# A nanobody on the helical face of a DUF2267 domain protein

## The starting design and its footprint

The target is a DUF2267 domain-containing protein from Alphaproteobacteria, and the sequence shown may be one domain of it. The binder is a nanobody, a single-domain antibody fragment of 122 residues.

Target sequence: MSETQVSALDHTVQETNVWLKELAEDHALGDRPHAYSALRAVLHALRDRLEPEQAVHLGAQLPLLVRGIYYAGWRPADTPDVTRRLDDFEARIAQELFQGFRMDPEATARAVFALMWHRLDFNEIAKVVAELPLPLRALWPEAAQSLAQARAGE

Starting binder sequence: QVQLQESGGGLVQAGGSLRLSCAASGNIYRILVMGWYRQAPGKERELVAGITSGGNTNYADSVKGRFTISRDNAKNTVYLQMNSLKPEDTAVYYCAVFARLRGPNRRWYGYWGQGTQVTVSS

Predicted starting complex, target first:
Amino acid sequence: MSETQVSALDHTVQETNVWLKELAEDHALGDRPHAYSALRAVLHALRDRLEPEQAVHLGAQLPLLVRGIYYAGWRPADTPDVTRRLDDFEARIAQELFQGFRMDPEATARAVFALMWHRLDFNEIAKVVAELPLPLRALWPEAAQSLAQARAGE
Amino acid sequence: QVQLQESGGGLVQAGGSLRLSCAASGNIYRILVMGWYRQAPGKERELVAGITSGGNTNYADSVKGRFTISRDNAKNTVYLQMNSLKPEDTAVYYCAVFARLRGPNRRWYGYWGQGTQVTVSS
């Protein structure tokens, strides 16, 4: 990786590569281009489902370059997409994946959410999960679901 | 196996209308989403409109207000009503679906139609 002479730029490229490697290798999402498409599609579907304030708060937790991917094309006036059905959420992912990728949108969502649970602050992930309707919470790791449920009871 | 049969394309004058249809057939358990994409010469394929099994729709900004997507879940068929057509709408239109097949494999798979030409003359 060539130096940019700006350490924050070098670090965010490195960190993004770590995320893509984990998706491709540890979550079986194929290769880096497939992992990138998966990350983008799932982050966009999640961003669009959250209340705008929560979507911005989640964005603040993301590595700098991943945050740029997350915000790309966002129309906050159309947020949140208030659908509660798992199929509708997965369809949003599938629509973004149609560009020649035939990845299972449900498996794709589970992989990205597992990555986020692993890489991000668990308290912040619990807040995100608690905002989601129950069918969408089921896509997250069981530990994330349990923590979200415990916090909602407080 | 899923097969997509597209119909309704053709040549039309600017300001005219066309209705595209796409019927999905095969060993289908459930269709998650159906949609239409288009590709003009020298351009990348782009989403035109999509519709979920629950009836939620989305449209490209360039067609919003002019095109209407609908689906008949009993017939596994999606329709695109295209009104107020413009020369820039000229493209090959592709039907696309994500579906789950009958059997033990519970994965969603994406399928493309072969495309239908829409040509809008000035």
């Amino acid at each position: 990786m060539s130096e940019t002479q700006v350490s924050a730029l070098d670090h965010t490229v490195q960190e993004t590569n770590v995320w893509l490697k984990e998706l491709a290798e540890d979550h079986a999402l194929g290769d880096r281009p497939h992992a990138y498409s998966a990350l983008r599609a799932v982050l966009h579907a999640l961003r669009d489902r959250l209340e705008p304030e929560q979507a911005v708060h989640l964005g603040a937790q993301l590595p700098l370059l991943v945050r740029g991917i997350y915000y790309a094309g966002w129309r906050p006036a159309d947020t949140p997409d208030v659908t509660r059905r798992l199929d509708d959420f997965e369809a949003r992912i599938a629509q973004e994946l149609f560009q020649g990728f035939r990845m299972d949108p449900e498996a794709t969502a589970r992989a990205v959410f597992a990555l986020m649970w692993h890489r991000l602050d668990f308290n912040e992930i619990a807040k995100v999960v608690a905002e989601l309707p129950l069918p969408l919470r089921a896509l997250w790791p069981e530990a994330a679901q349990s923590l979200a449920q415990a916090r909602a009871g407080e | 196996q899923v097969q997509l049969q597209e119909s309704g394309g053709g040549l039309v004058q600017a300001g005219g209308s066309l209705r595209l249809s796409c019927a999905a057939s095969g060993n289908i358990y459930r269709i998650l989403v159906m949609g239409w994409y288009r590709q003009a010469p020298g351009k990348e394929r782009e989403l035109v409109a999509g519709i979920t099994s629950g009836g939620n729709t989305n449209y490209a900004d360039s067609v919003k207000g002019r095109f209407t997507i609908s689906r008949d879940n009993a017939k596994n068929t999606v329709y695109l009503q295209m009104n107020s057509l413009k020369p820039e709408d000229t493209a090959v239109y592709y039907c696309a679906v994500f579906a789950r097949l009958r059997g033990p494999n519970r994965r969603w798979y994406g399928y493309w139609g072969q495309g239908t030409q829409v040509t809008v003359s000035s």

Numbering runs sequentially along each chain and does not follow an antibody scheme. All structures and outcomes here are computed, and none of the effects has been tested at the bench.

In the starting model, the nanobody sits across a helical face of the target and its adjoining loops. From CDR1, binder Arg30 forms a salt bridge with target Asp87, although target Arg85, of the same charge, is close by. Leu32 rests against Asp87, Glu90 and Ala91, and Val33 against Ala91, Gln95 and target Phe98. In CDR2, Thr52 and Asn56 hydrogen-bond to Asp88, while Asn58 does so to Gln95. The framework contributes Tyr37, which hydrogen-bonds to the backbone of Gln95, and Arg45, whose own backbone bonds to Gln99. From CDR3, binder Phe98 lies against Ala94 and Pro105, Arg107 against Asp104, and Trp108 against Asp104 and Pro105.

This design is the first baseline. Each candidate below alters the baseline of the moment and replaces it only if it is predicted to be better.

## CDR1 and CDR2 over the acidic helix

The first candidate carries two mutations, Leu32 to Arg in CDR1 and Thr52 to Ile in CDR2. With Leu32 to Arg and Thr52 to Ile, the binder appears, in the model, to bind the target far less tightly. Before the change, Leu32 covers Asp87, Glu90 and Ala91, while Thr52 hydrogen-bonds to Asp88 and touches Ala91. Afterwards the prediction offers no reliable placement, so the new contacts are unknown. One likely factor is that isoleucine's side chain cannot hydrogen-bond to Asp88 as threonine's does. The pair is not separated here, and the baseline stays as it was.

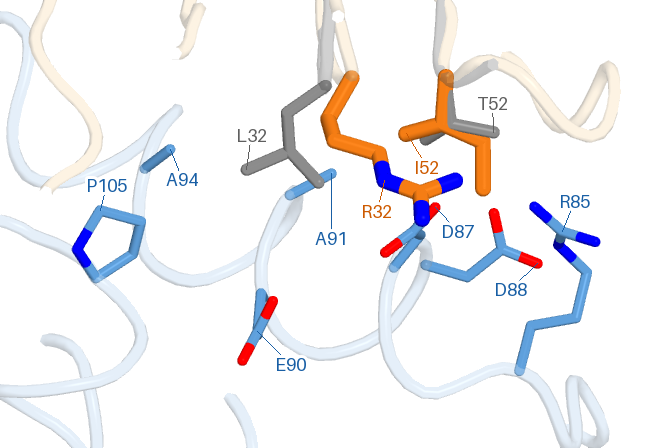
Close-up of Leu32 to Arg and Thr52 to Ile, laid onto the earlier design's pose, with the old side chains gray, the new ones orange and target residues including Asp87, Asp88, Glu90 and Ala91 blue. Throughout, dashed lines are the polar contacts of just the one model drawn; a bond that most other predictions lack is treated as absent in the text.

The next candidate combines Leu32 to Phe with Gly110 to Lys, the latter in CDR3. Relative to the baseline, this pair probably binds much worse, according to the prediction. Leu32 starts from the same contacts with Asp87, Glu90 and Ala91, and Gly110 only grazes target Arg102. The model again gives no dependable pose. Lysine may be unwelcome beside Arg102 because both carry positive charge, but the phenylalanine could equally be responsible. Neither mutation is kept.

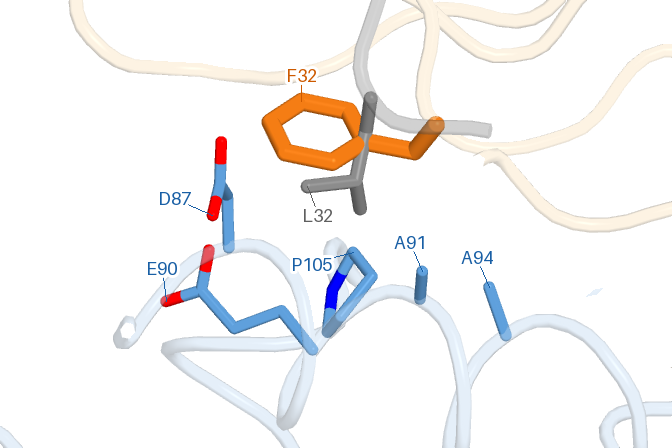
Close-up of Leu32 to Phe, with target residues Asp87, Glu90, Ala91, Ala94 and Pro105.

A third candidate makes three mutations: Arg30 to Tyr in CDR1, and Gly54 to Asp and Asn58 to Gly in CDR2. With these three together, the binder is predicted to hold the target much less firmly. In the baseline, Arg30 has its salt bridge with Asp87, Gly54 comes only lightly against Asp88, and Asn58 hydrogen-bonds to Gln95. No trustworthy arrangement emerges for the triple mutant. The loss of positive charge at position 30 is a plausible contributor, since tyrosine cannot replace the salt bridge. The shares of the three changes remain unknown, and the baseline is unchanged.

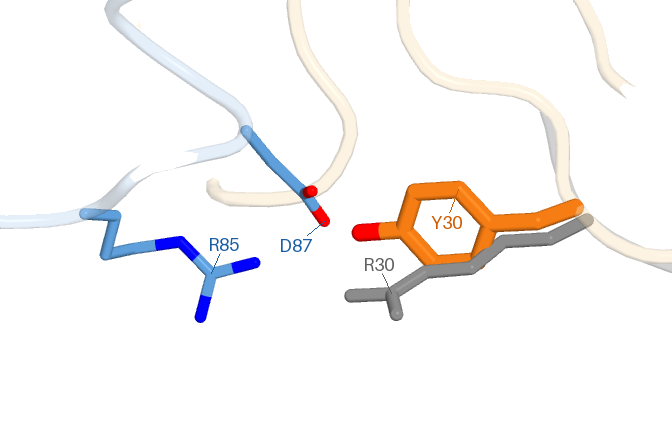
Close-up of Arg30 to Tyr, laid onto the earlier design's pose, with target residues Arg85 and Asp87.

## The CDR3 arm

Attention moves to CDR3 with Arg107 to Glu and Tyr109 to Leu. With this pair, the binder appears to bind the target more tightly, as modelled. Arg107 initially lies against target Asp104. Glu107 stays against the same residue, now with two negative charges near each other, which by itself looks unfavorable. Position 109 has no lasting target contact either before or after. The visible gains are elsewhere: binder Arg100 forms a salt bridge with Glu106, and Trp108 hydrogen-bonds to Glu90. These new polar contacts may account for the improvement, though the contacts do not show how the mutations bring them about. Both mutations are carried forward in a new baseline.

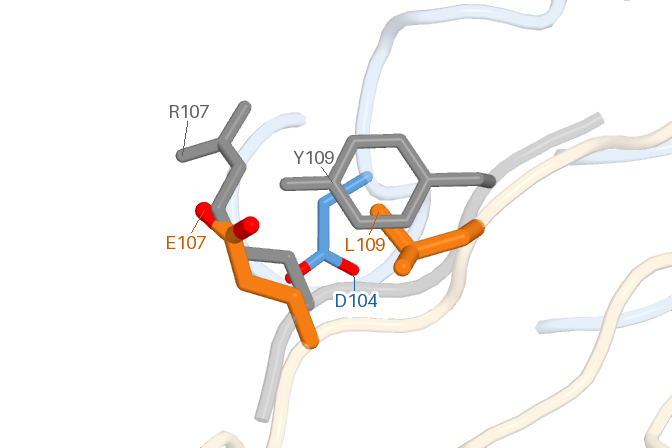
Close-up of Arg107 to Glu and Tyr109 to Leu, with target residue Asp104.

## CDR1 and the edge of CDR2

On this new baseline, one candidate pairs Leu32 to Ile with Asn56 to Ser. Relative to the baseline, it probably binds much worse, on the model's estimate. Leu32 still covers Asp87, Glu90 and Ala91, and Asn56 still hydrogen-bonds to Asp88. The mutant complex is not resolved with confidence. Isoleucine is as oily as leucine but branches differently, so shape rather than greasiness may matter at position 32. The serine change could also contribute, and the baseline remains in place.

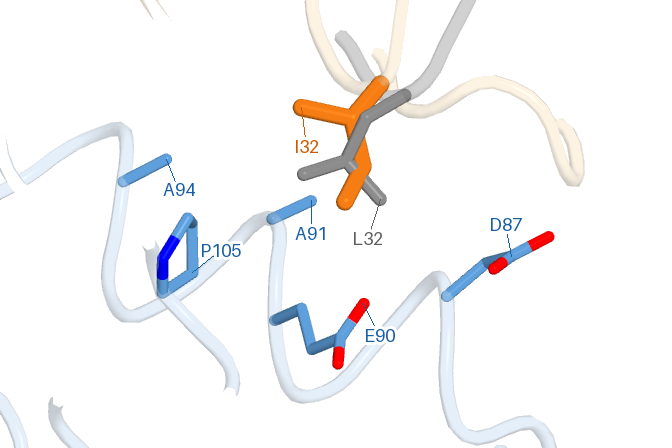
Close-up of Leu32 to Ile, with target residues Asp87, Glu90, Ala91, Ala94 and Pro105.

The following candidate changes three CDR1 residues at once: Arg30 to Lys, Leu32 to Ile and Val33 to Ile. With this trio, the binder is expected to hold the target far less firmly. The baseline residues provide a salt bridge to Asp87 from Arg30, cover for Asp87, Glu90 and Ala91 from Leu32, and contact with Ala91 and Gln95 from Val33. All three replacements preserve the broad chemistry, one positive charge and two oily side chains, yet the model finds no secure pose. The contacts do not explain so large a drop. The mutations are dropped.

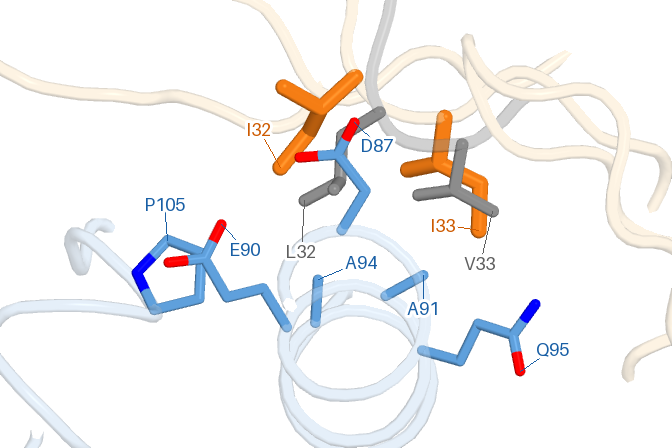
Close-up of Leu32 to Ile and Val33 to Ile, with target residues including Asp87, Glu90, Ala91 and Gln95.

## The glycines at 50 and 110

Two glycines change next, Gly50 to Ala in CDR2 and Gly110 to Asp in CDR3. With both in place, the binder appears to bind the target far less tightly, again by prediction. Gly50 has only a slight contact with Gln95, and Gly110 has no stable target contact in this baseline. Little direct contact is therefore at stake, and the mutant has no clear predicted pose. Added side chains may restrict the backbone freedom that glycine allows. Which site matters more cannot be told, and the glycines stay.

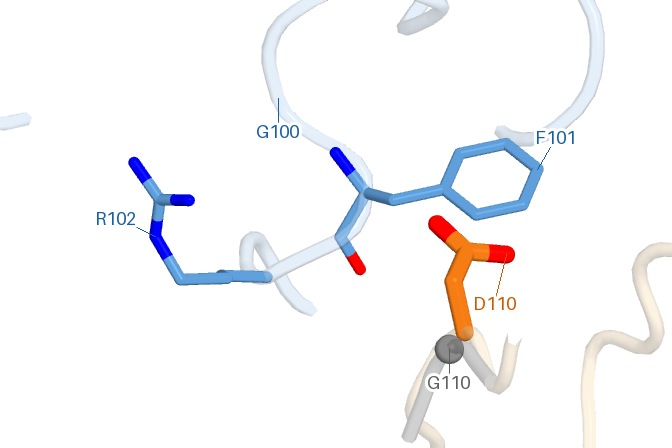
Close-up of Gly110 to Asp, laid onto the earlier design's pose, with target residues Gly100, Phe101 and Arg102.

## Position 33 in two settings

Arg30 to Lys and Val33 to Ile now appear together, without a change at position 32. Relative to the baseline, the pair probably binds much worse, as computed. Arg30 had the salt bridge to Asp87, and Val33 sat against Ala91 and Gln95. The prediction again fails to place the complex convincingly. Lysine keeps the charge and isoleucine adds only a little bulk, so the contacts leave the fall unexplained. The comparison does show that altering Leu32 is not required for a drop of this kind. The baseline is retained.

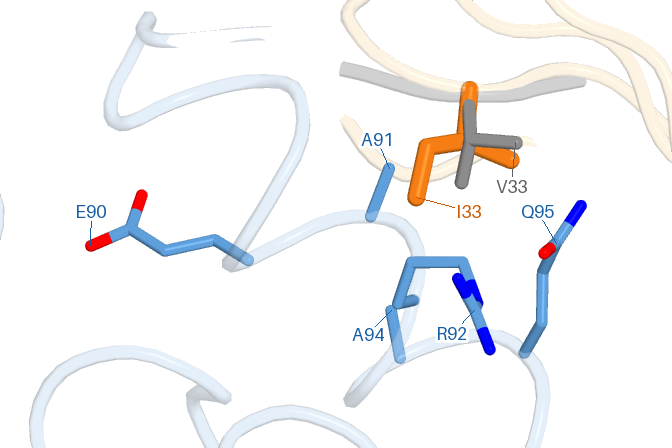
Close-up of Val33 to Ile, laid onto the earlier design's pose, with target residues including Ala91, Ala94 and Gln95.

Val33 to Ile then comes with Glu107 to Arg, which restores the starting residue at 107. With this combination, the binder is predicted to hold the target much less firmly. Val33 loses a well-defined place against Ala91 and Gln95, and Glu107 its place beside Asp104, because no confident complex is found. Charge alone would favor arginine near Asp104, so it does not explain the result. Glu107 and Val33 both remain in the baseline.

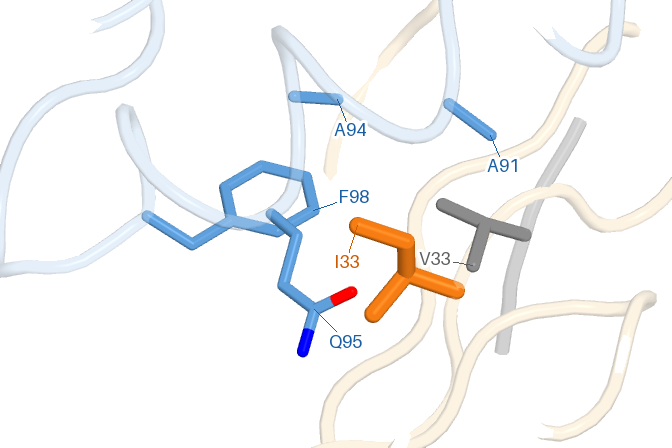
Close-up of Val33 to Ile, with target residues Ala91, Ala94, Gln95 and Phe98.

## Positions 30, 33 and 98

Another candidate joins Arg30 to Lys in CDR1 with binder Phe98 to Leu in CDR3. With these mutations, the binder appears to bind the target more tightly, by the model's reckoning. Lys30 keeps the salt bridge with Asp87 and also lies against it, though Arg85 is a nearby like charge. Position 98 gives up Ala94, keeps Pro105 and gains target Phe101. Nearby, Val33 exchanges Gln95 for Phe101, Thr52 gains contact with Gln95, and Tyr37 loses its hydrogen bond to the backbone of Gln95. Retaining positive charge opposite Asp87 is probably helpful, but the two mutations cannot be credited separately. Both pass into the new baseline.

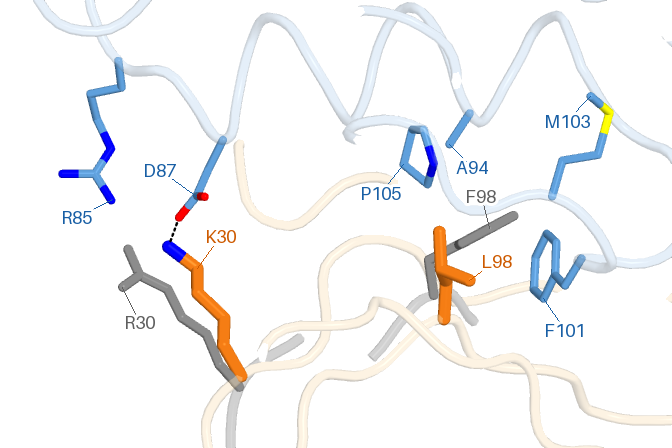
Close-up of Phe98 to Leu and Arg30 to Lys, with target residues including Asp87, Phe101 and Pro105.

From there, three mutations arrive together: Val33 to Ile, Asn56 to Ser and binder Leu98 to Asp. Relative to the baseline, this trio probably binds better, according to the computation. The whole pose shifts. Position 33 moves from Ala91 and Phe101 to Ala94, Gln95 and target Phe98. Ser56 hydrogen-bonds to Gln95 through both its backbone and its side chain, where Asn56 made only light contact. Asp98 forms a salt bridge with target Arg102 and touches target Phe98, replacing leucine's contacts with Phe101 and Pro105. Leu32 gains Pro105 but leaves Asp87, and Asn58 loses its hydrogen bond to Gln95. The opposite charges of Asp98 and Arg102 offer one reasonable explanation, though the credit belongs to the set. All three mutations are kept.

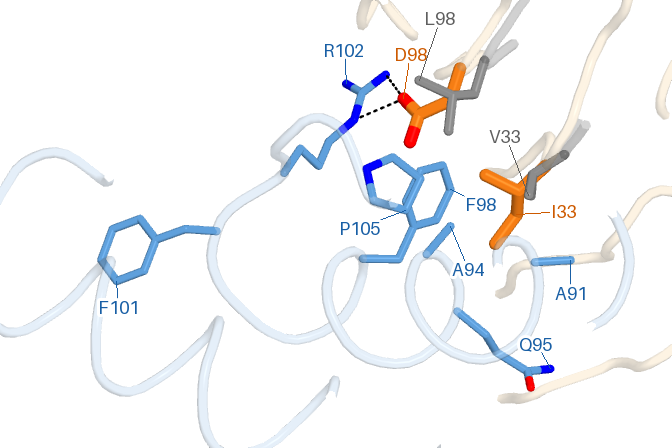
Close-up of Val33 to Ile and Leu98 to Asp, with target residues including Ala94, Gln95, Phe98 and Arg102.

## CDR2 and the length of CDR3

The shifted baseline is next altered by Thr52 to Ile and Trp108 to Arg. With this pair, the binder is modelled as holding the target far less firmly. Thr52 now rests against Ala91 and Gln95. Trp108 hydrogen-bonds to Glu90, makes a backbone hydrogen bond to Asp104, and lies against Asp104 and Pro105. No reliable pose survives the change. Losing tryptophan's broad aromatic surface beside Pro105 may be costly, although the isoleucine is not ruled out. The baseline keeps both original residues.

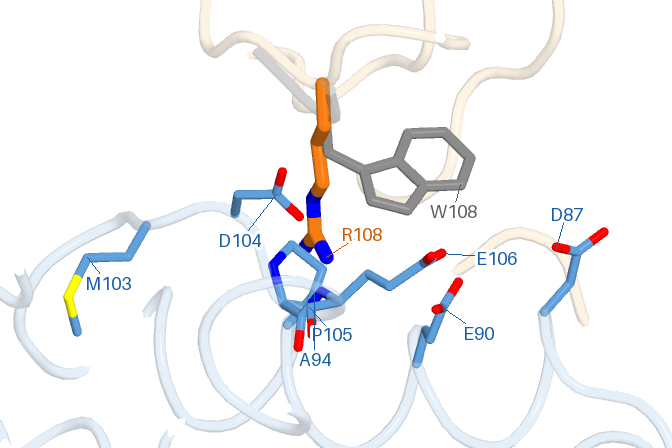
Close-up of Trp108 to Arg, laid onto the earlier design's pose, with target residues including Glu90, Asp104 and Pro105.

A further candidate changes CDR3 alone, with Asp98 to Val, Gly103 to Arg and Glu107 to Arg. With all three, the binder appears to bind the target much less tightly, as predicted. Here the contacts can be followed. Val98 has only a faint contact with Ala94, in place of Asp98's salt bridge with Arg102 and its contact with target Phe98. Arg103 finds no lasting partner, as with the glycine before it, and Arg107 only brushes Arg102 and Asp104. The pose shifts, returning Leu32 to Asp87 but taking it from Pro105. The missing charge pair at position 98 is a likely contributor, shared to an unknown degree with the two arginines. None is adopted.

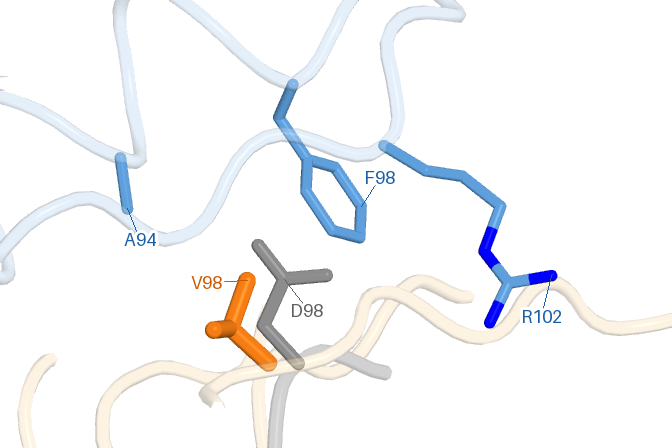
Close-up of Asp98 to Val, with target residues Ala94, Phe98 and Arg102.

Val97 to Pro is then tried with Gly110 to Ala. Relative to the baseline, this pair probably binds much worse, in the model's judgment. Val97 uses its backbone to hydrogen-bond to target Arg102, which Gly110 also meets lightly. Neither contact can be traced afterwards, for want of a confident pose. Proline's rigid ring may disturb the backbone that makes this bond, but the alanine could play a part as well. Val97 and Gly110 stay.

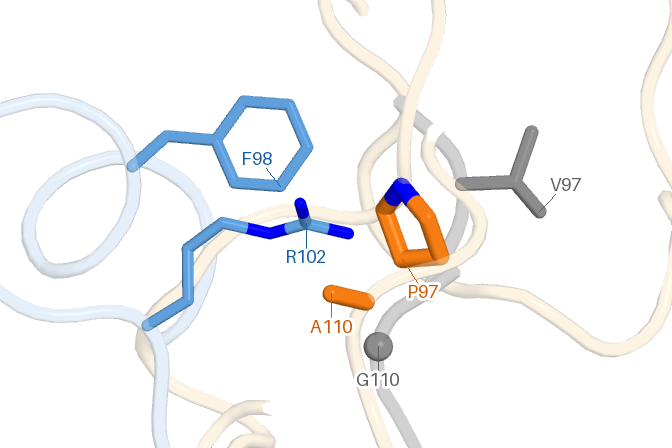
Close-up of Val97 to Pro and Gly110 to Ala, laid onto the earlier design's pose, with target residues Phe98 and Arg102.

## The CDR1 center

The last candidate returns to CDR1 with Lys30 to Ser and Ile33 to Ala. With these two mutations, the binder is expected to hold the target much less firmly. Lys30 has its salt bridge with Asp87, and Ile33 fills space against Ala94, Gln95 and target Phe98. The altered complex has no dependable pose. Both replacements are smaller, and serine also lacks lysine's charge, so lost side-chain reach is a reasonable inference. The baseline is unchanged.

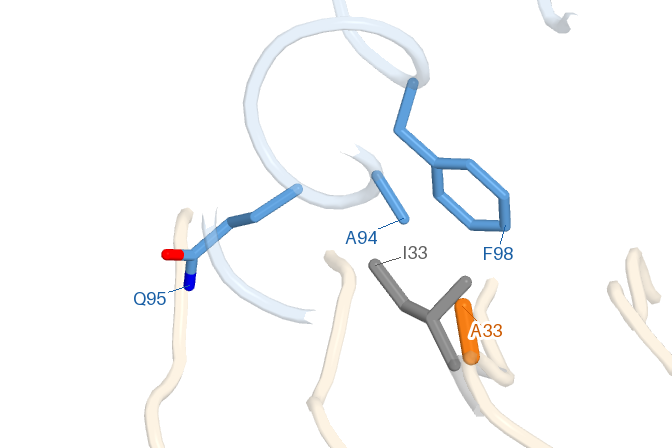
Close-up of Ile33 to Ala, laid onto the earlier design's pose, with target residues Ala94, Gln95 and Phe98.

## The final complex and what this target wants

The best design is therefore the one bearing Lys30, Ile33, Ser56, Asp98, Glu107 and Leu109. It is predicted to be far better than the starting design, with a confident modelled interface.

Final binder sequence: QVQLQESGGGLVQAGGSLRLSCAASGNIYKILIMGWYRQAPGKERELVAGITSGGSTNYADSVKGRFTISRDNAKNTVYLQMNSLKPEDTAVYYCAVDARLRGPNREWLGYWGQGTQVTVSS

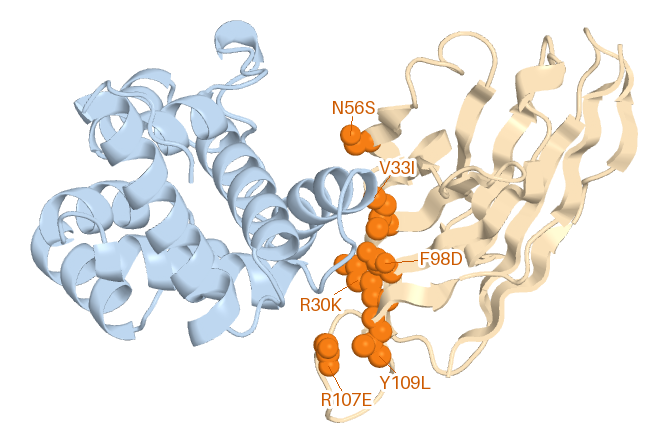
The whole final complex, with the target pale blue, the binder pale orange and the side chains that differ from the start shown as orange spheres.

The predictions favor a binder that combines an oily center with well-placed charges. Position 30 should be positive, facing Asp87; tyrosine and serine both accompany large predicted losses. Leucine is the safest choice at 32, where arginine, phenylalanine and isoleucine all fail in company with other mutations. Position 33 needs an oily side chain, but isoleucine depends on its setting: it accompanies three losses before appearing in the improved, shifted pose.

In CDR2, threonine at 52 is favored over isoleucine, which falls short in both pairings. Serine at 56 suits the final pose, where it bonds to Gln95, but not the earlier combination with Ile32.

In CDR3, aspartate at 98 pairs with Arg102, and valine there coincides with a large loss. Leucine and phenylalanine were workable at 98 in earlier poses. Tryptophan at 108 serves Glu90, Asp104 and Pro105, while Arg100 answers Glu106. Glutamate at 107 is part of the best design, though its nearness to Asp104 does not explain why. Val97 and the glycines at 50 and 110 are best left alone, with the caution that none was changed in isolation.